# A nanobody against a sequestosome-1-like protein

Our target was sequestosome-1-like isoform X2 from Syngnathinae, and the sequence used may represent a single domain of it.

Target sequence: MVARRISLKMVVKAYLLAEDEAVKEIHKFPFVCEEEWDAPTTVYELRQTISMRFFDEEDTAFEMFYRDGEGNLVAISSYEDLMMGVACMKDDLFLVDIKGTVIEDHF

The binding site combined a helix and the loop after it with a strand and loop near the amino terminus. The binder was a nanobody of 117 residues, numbered here sequentially along its chain.

Starting sequence: EVQLVESGGGLVQTGGSLRLSCTASGSISSFFIIGWYRQVPGTQYELVAGIFSSGFINYEDSVKGRFTISRDNAKNTLYLQMNSLKPEDTGMYYCAGILKATAESSWGQGTQVTVSS

The predicted pose of the binder on its target:
Amino acid sequence: MVARRISLKMVVKAYLLAEDEAVKEIHKFPFVCEEEWDAPTTVYELRQTISMRFFDEEDTAFEMFYRDGEGNLVAISSYEDLMMGVACMKDDLFLVDIKGTVIEDHF
Amino acid sequence: EVQLVESGGGLVQTGGSLRLSCTASGSISSFFIIGWYRQVPGTQYELVAGIFSSGFINYEDSVKGRFTISRDNAKNTLYLQMNSLKPEDTGMYYCAGILKATAESSWGQGTQVTVSS
Repeated sequence: MVARRISLKMVVKAYLLAEDEAVKEIHKFPFVCEEEWDAPTTVYELRQTISMRFFDEEDTAFEMFYRDGEGNLVAISSYEDLMMGVACMKDDLFLVDIKGTVIEDHF
Repeated sequence: EVQLVESGGGLVQTGGSLRLSCTASGSISSFFIIGWYRQVPGTQYELVAGIFSSGFINYEDSVKGRFTISRDNAKNTLYLQMNSLKPEDTGMYYCAGILKATAESSWGQGTQVTVSS
């Protein structure tokens, strides 16, 4: 019997924010949010996609947030956090704010 | 735990209509998302239409314009109005959602929809 698993297709629009919350960069990409099973988490997959799109490298340091109904930045670190953010979506567009770590040049 | 019970399935000719109902034992607001999934036995479950707690609605491309999902929160009931039915719409239709309390899915028993040519 095929296991029953909910999956959701969406478009992620991610905004890289400066410290003053000004938007530095925007990327928009399709994403499939799958119910967690016994495989790598959907949050990890989202992180890697964002990491590659903004920083052209896997496993970079940054924080992900969604905005709640009052406009507050709410962290996305768990599947439950992600699902709370998905519940705030407009249409099929999932809005994610990113606060990245400054990458220092080492000479 | 929130139980989901579907009804409204049946046999209909191509071009016909059916309305599915899904009654929850608790509040529909107990779900991040709740919707309709369908399966032809031996295949994967396919999202048909889902409604998020925010009210946002997502449809599978093949049903857009023909199917309408709706909810009545006072009756804890989810509906799927299916118009212009095609033989390809034949399958077992399940009401399912992701519970806020556990982040786990809850599934109904299914209701059969058969569309004859």

At the outset, the nanobody's framework lay against target Arg4 and Ile6. Its binding loops CDR1 and CDR3 met the target helix around Met83, while CDR2 reached the target loop around Asp92.

Each design changed the baseline, the best binder up to that point. All structures and binding effects were computed, so however plausible they look, none was measured.

## The CDR3 and CDR2 flanks

We began with S105R in CDR3, where serine rested on target Ile6 and hydrogen-bonded to target Glu35. Predicted affinity decreased, and the starting sequence remained the baseline. The variant could not be placed reliably on the target, perhaps because arginine was too long for a spot that suited a small polar residue.

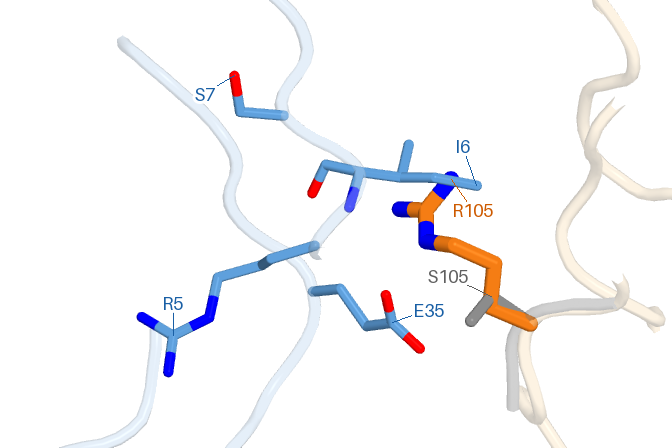
S105R is laid onto the earlier pose, with the old side chain gray, the new one orange, and target Arg5, Ile6, Ser7 and Glu35 blue. These views use one predicted model apiece and draw its polar contacts as dashes; the description keeps to bonds found in a majority of the models.

Over in CDR2, N58R replaced an asparagine that only grazed target Lys9. The modelled interaction got stronger, and this became the baseline. Arg58 hydrogen-bonded to the backbone of target Lys9 and formed a salt bridge with target Asp92, suggesting that a long, positive side chain suited this acidic neighbor. Binder Ser54 also gained contacts with target Ala87 and Cys88, while binder Phe52 let go of target Leu8 and Met89.

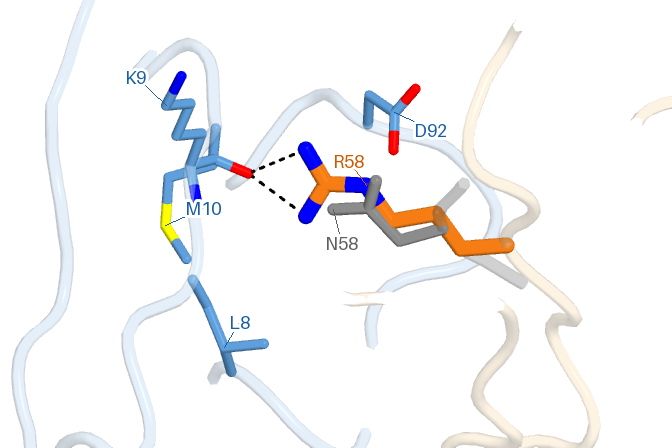
N58R is shown with target Leu8, Lys9, Met10 and Asp92.

F52L/I98L changed a CDR2 phenylalanine lying on target Val86 and a CDR3 isoleucine touching target Ile6 and Met83. The pair was predicted to be tolerated, without advantage, and was not kept. Leu52 made only glancing contacts, and Leu98 met target Glu35, Tyr79 and Met83. Binder Arg58 lost its salt bridge but gained target Leu8, so gains and losses may have cancelled.

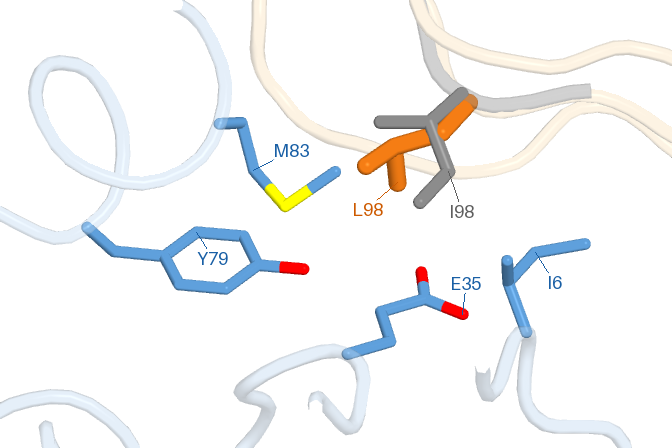
I98L appears among target Ile6, Glu35, Tyr79 and Met83.

## The base of CDR3 and the turn of CDR2

G97K put lysine in place of a glycine that just brushed target Ile6. This design underperformed badly in silico and was dropped. No dependable binding arrangement emerged; glycine has no side chain, and there may have been little room for a long one.

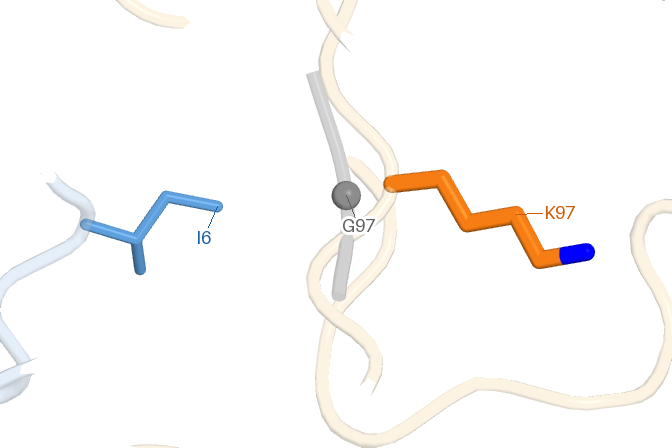
G97K is superimposed on the earlier pose beside target Ile6.

S54V altered a serine that touched target Cys88 and hydrogen-bonded to the target backbone at Ala87 and Met89. Predicted affinity stayed about level, so the baseline stood. The binder shifted, bringing Val54 onto target Met84 and moving its Phe32 toward target Tyr79 and Glu80. That new packing may have compensated for the missing hydrogen bonds.

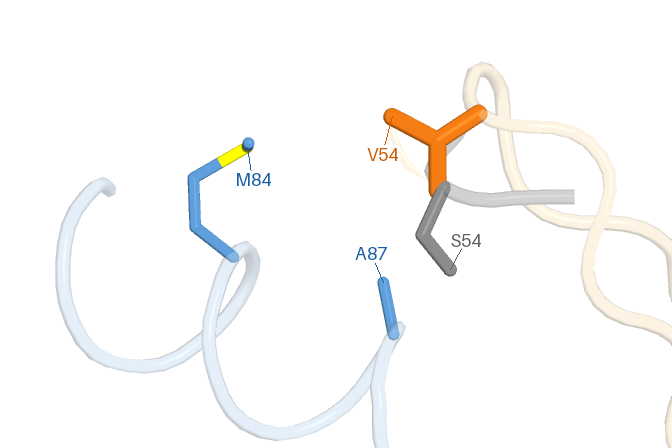
S54V is shown near target Met84 and Ala87, with the old binder laid onto the new pose.

With G97Y, the glycine skimming target Ile6 became a tyrosine. The result was a far poorer predicted binder, and glycine stayed. Again the placement was unreliable. Since tyrosine is uncharged, bulk seemed a likelier explanation than charge.

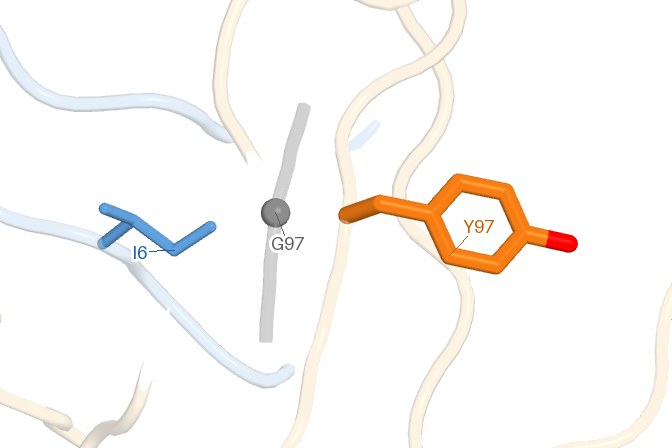
G97Y is drawn next to target Ile6.

## The loops facing the target helix

F32V/A103L changed CDR1 and CDR3 together. Binder Phe32 had covered target Met83, Met84 and Ala87, while binder Ala103 sat against target Tyr79 and Glu80. Predicted affinity increased greatly, and both changes entered the baseline.

Val32 settled on target Val86 and Ala87, Leu103 added target Met83 to alanine's contacts, and binder Phe52 regained target Met89. Shrinking one hydrophobic side chain while enlarging the other plausibly fitted the helix better, but neither change was tested alone.

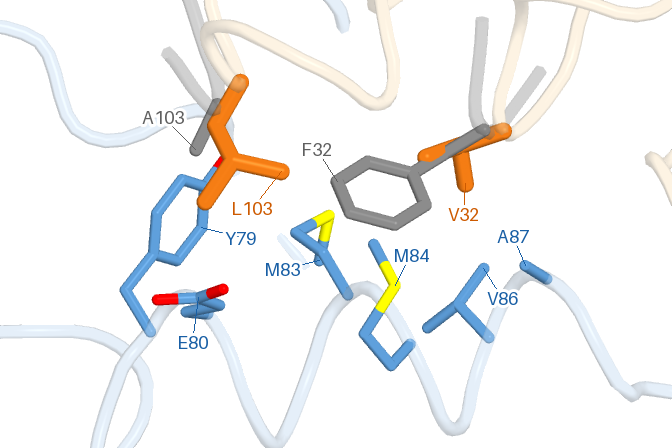
F32V/A103L is shown along target Tyr79, Glu80, Met83, Met84, Val86 and Ala87.

Also in CDR3, L99P replaced a leucine with no lasting hold on the target. It outperformed the baseline in silico and was carried forward. Proline made no persistent contact either, although binder Phe56 gained target Met89. The contacts explained little here; proline's restricted backbone may have favored a useful loop shape.

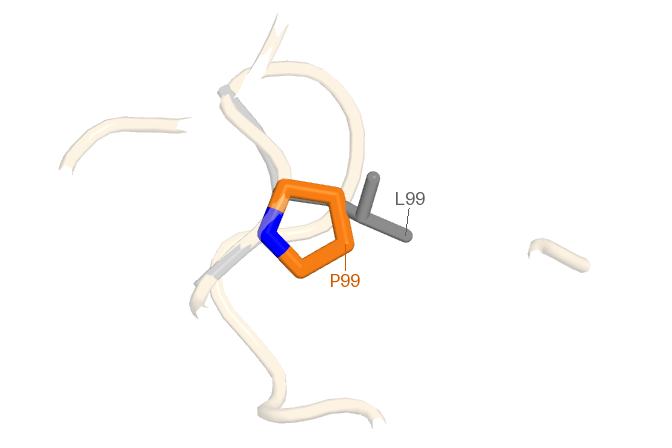
L99P appears with no target residue close enough to draw.

## Around target Asp92 and Glu35

F56L exchanged a CDR2 ring that lay along target Met89, Lys90, Asp91 and Asp92. The modelled interaction got weaker, so phenylalanine remained. Leucine kept the other contacts but missed target Asp92, suggesting that a broad aromatic ring spanned this loop better.

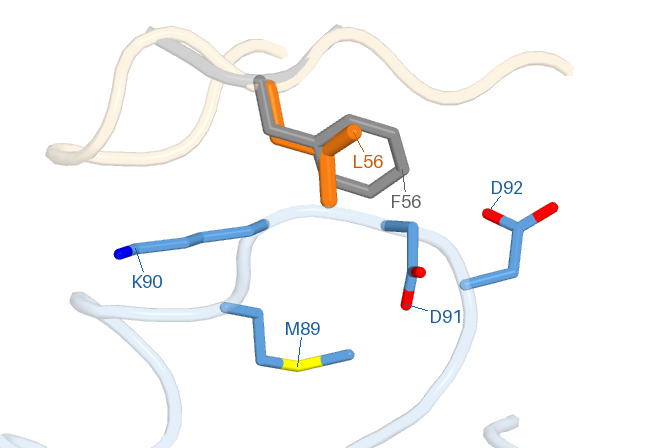
F56L is seen against target Met89 through Asp92.

S54D placed an acid where serine touched target Cys88 and bonded to the backbone of target Ala87 and Met89. It was predicted to be damaging and was set aside. Asp54 traded those contacts for a salt bridge with target Lys90, and binder Phe56 lost target Met89. Unlike the repacking seen with valine, the bridge apparently did not repay the loss.

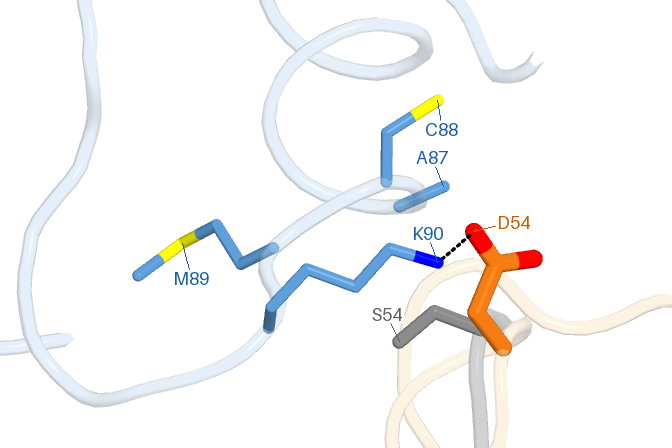
S54D is shown with target Ala87, Cys88, Met89 and Lys90.

In CDR3, E104D shortened a glutamate in faint contact with target Glu35. The design performed much like the baseline in silico and was not adopted. Asp104 sat close to that same negative residue, so exchanging one acid for another probably left the electrostatics similar.

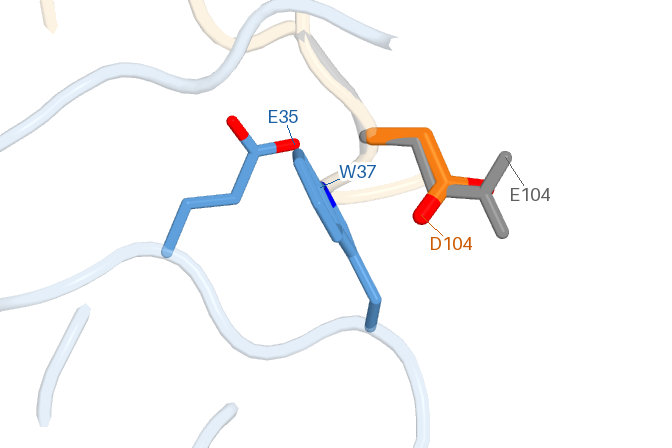
E104D appears beside target Glu35 and Trp37.

F56Y added a hydroxyl to the ring spanning target Met89 through Asp92. Predicted affinity hardly moved, and the baseline held. Tyr56 hydrogen-bonded to the backbone and side chain of target Asp92 but lost target Met89. Keeping the ring appeared sufficient, and new hydrogen bonds often gain little because they replace bonds to water.

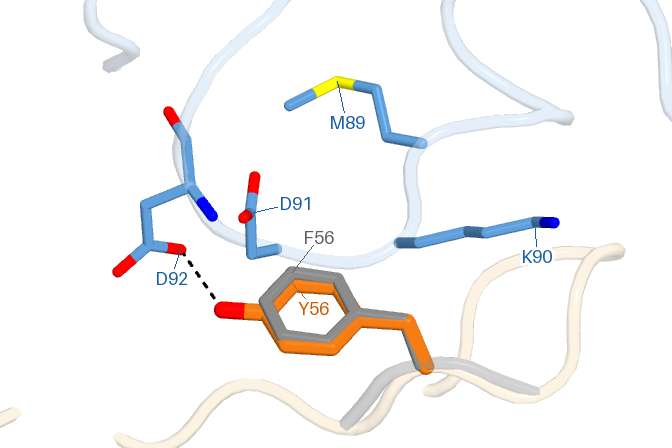
F56Y is drawn with target Met89, Lys90, Asp91 and Asp92.

## Target Ile6 and the CDR2 surface

G97R introduced arginine at the glycine lightly touching target Ile6. The modelled interaction got much weaker, and the change was discarded. Arg97 found no stable partner on the target, and binder Leu103 lost target Tyr79, Glu80 and Met83. As with lysine and tyrosine, a large side chain here probably disturbed how CDR3 sat.

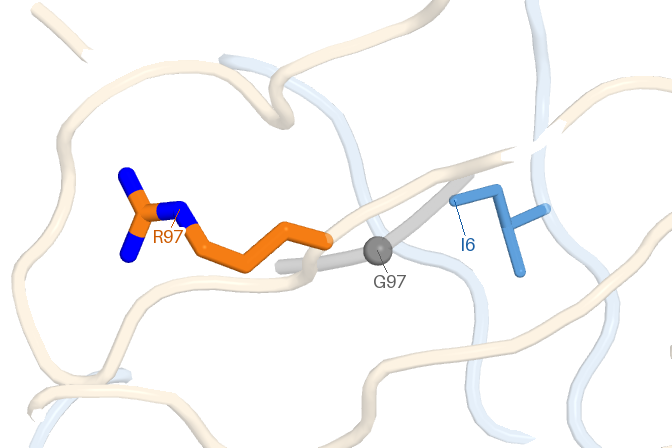
G97R is shown near target Ile6.

F52H/S54F replaced the phenylalanine resting on target Val86 and Met89, along with the serine engaging target Ala87, Cys88 and Met89. This was a poorer predicted binder and was not retained. His52 touched target Met89 and bonded to the backbone of target Val86, while Phe54 kept serine's contacts except the bond to target Met89. Binder Phe56 also lost target Met89, and binder Arg58 its salt bridge. CDR2 may have fitted less well overall, though neither change could be singled out.

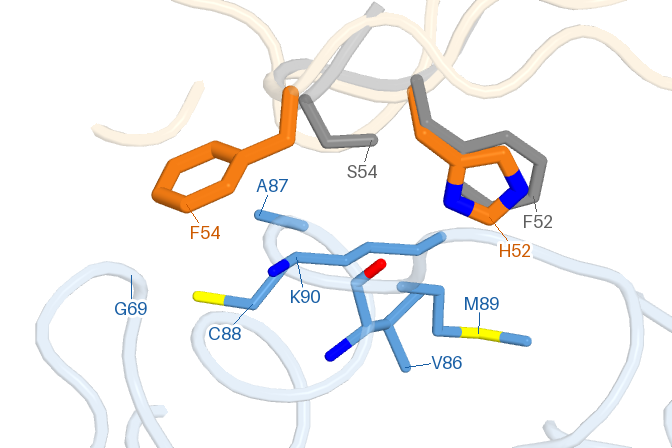
F52H/S54F appears with target Gly69 and Val86 through Lys90.

R58D reversed the charge of the arginine that bonded to the backbone of target Lys9 and paired with target Asp92. Predicted affinity decreased sharply, and arginine stayed. Asp58 merely grazed target Lys9, and binder Phe56 slipped off target Met89. Attraction to target Asp92 had probably turned into repulsion.

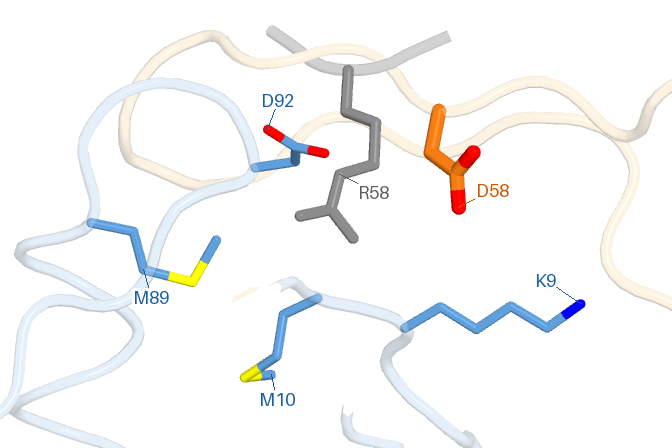
R58D is shown among target Lys9, Met10, Met89 and Asp92.

R58K put lysine in place of that same arginine linking target Lys9 and Asp92. The modelled interaction was about as strong as before, leaving the baseline in place. Lys58 kept the salt bridge without the backbone bond, and binder Phe52 lost target Met89. Positive charge therefore seemed to matter more than arginine's particular shape.

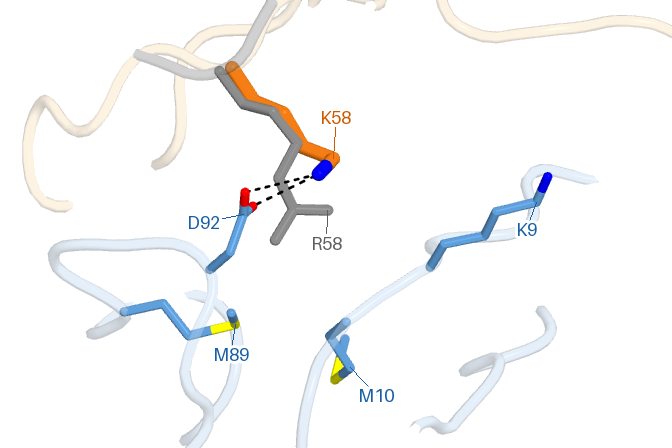
R58K is drawn beside target Lys9, Met10, Met89 and Asp92.

## The whole interface

The best design overall carried F32V/N58R/L99P/A103L. It was a far better predicted binder than the starting nanobody, with a confidently modelled interface.

Final sequence: EVQLVESGGGLVQTGGSLRLSCTASGSISSFVIIGWYRQVPGTQYELVAGIFSSGFIRYEDSVKGRFTISRDNAKNTLYLQMNSLKPEDTGMYYCAGIPKATLESSWGQGTQVTVSS

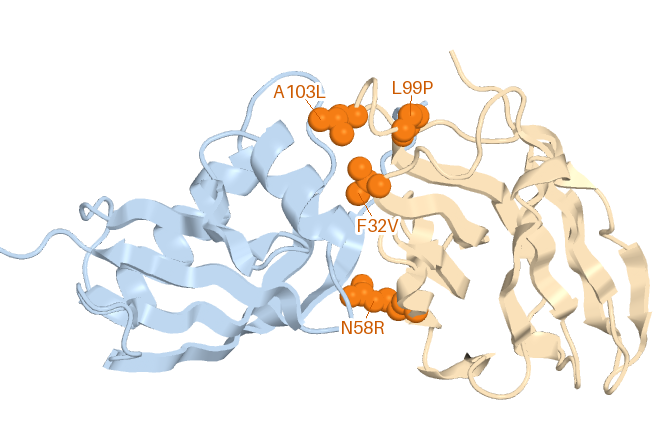
The whole complex shows the target in pale blue and the binder in pale orange, with the F32V/N58R/L99P/A103L side chains as orange spheres.

So what did this target want from a binder? Along its helix, the predictions favored aliphatic side chains, with binder Val32 and Leu103 taken as a pair, and proline at binder position 99, away from direct contact. Target Ile6 was covered by binder Tyr37, Ile98, Ser105 and Trp107, with the small, polar serine also bonding to target Glu35.

In the binder's CDR2, they favored an aromatic ring at 56 and a positive charge at 58, both reaching target Asp92. Binder Phe52 supplied hydrophobic packing and Ser54 held the target backbone, although valine at 54 was tolerated in an earlier baseline.

Finally, the predictions argued against acids at binder positions 54 and 58, leucine at 56, arginine at 105 and the F52H/S54F pair. Most consistently, they favored glycine at binder position 97 over every bulky replacement tried.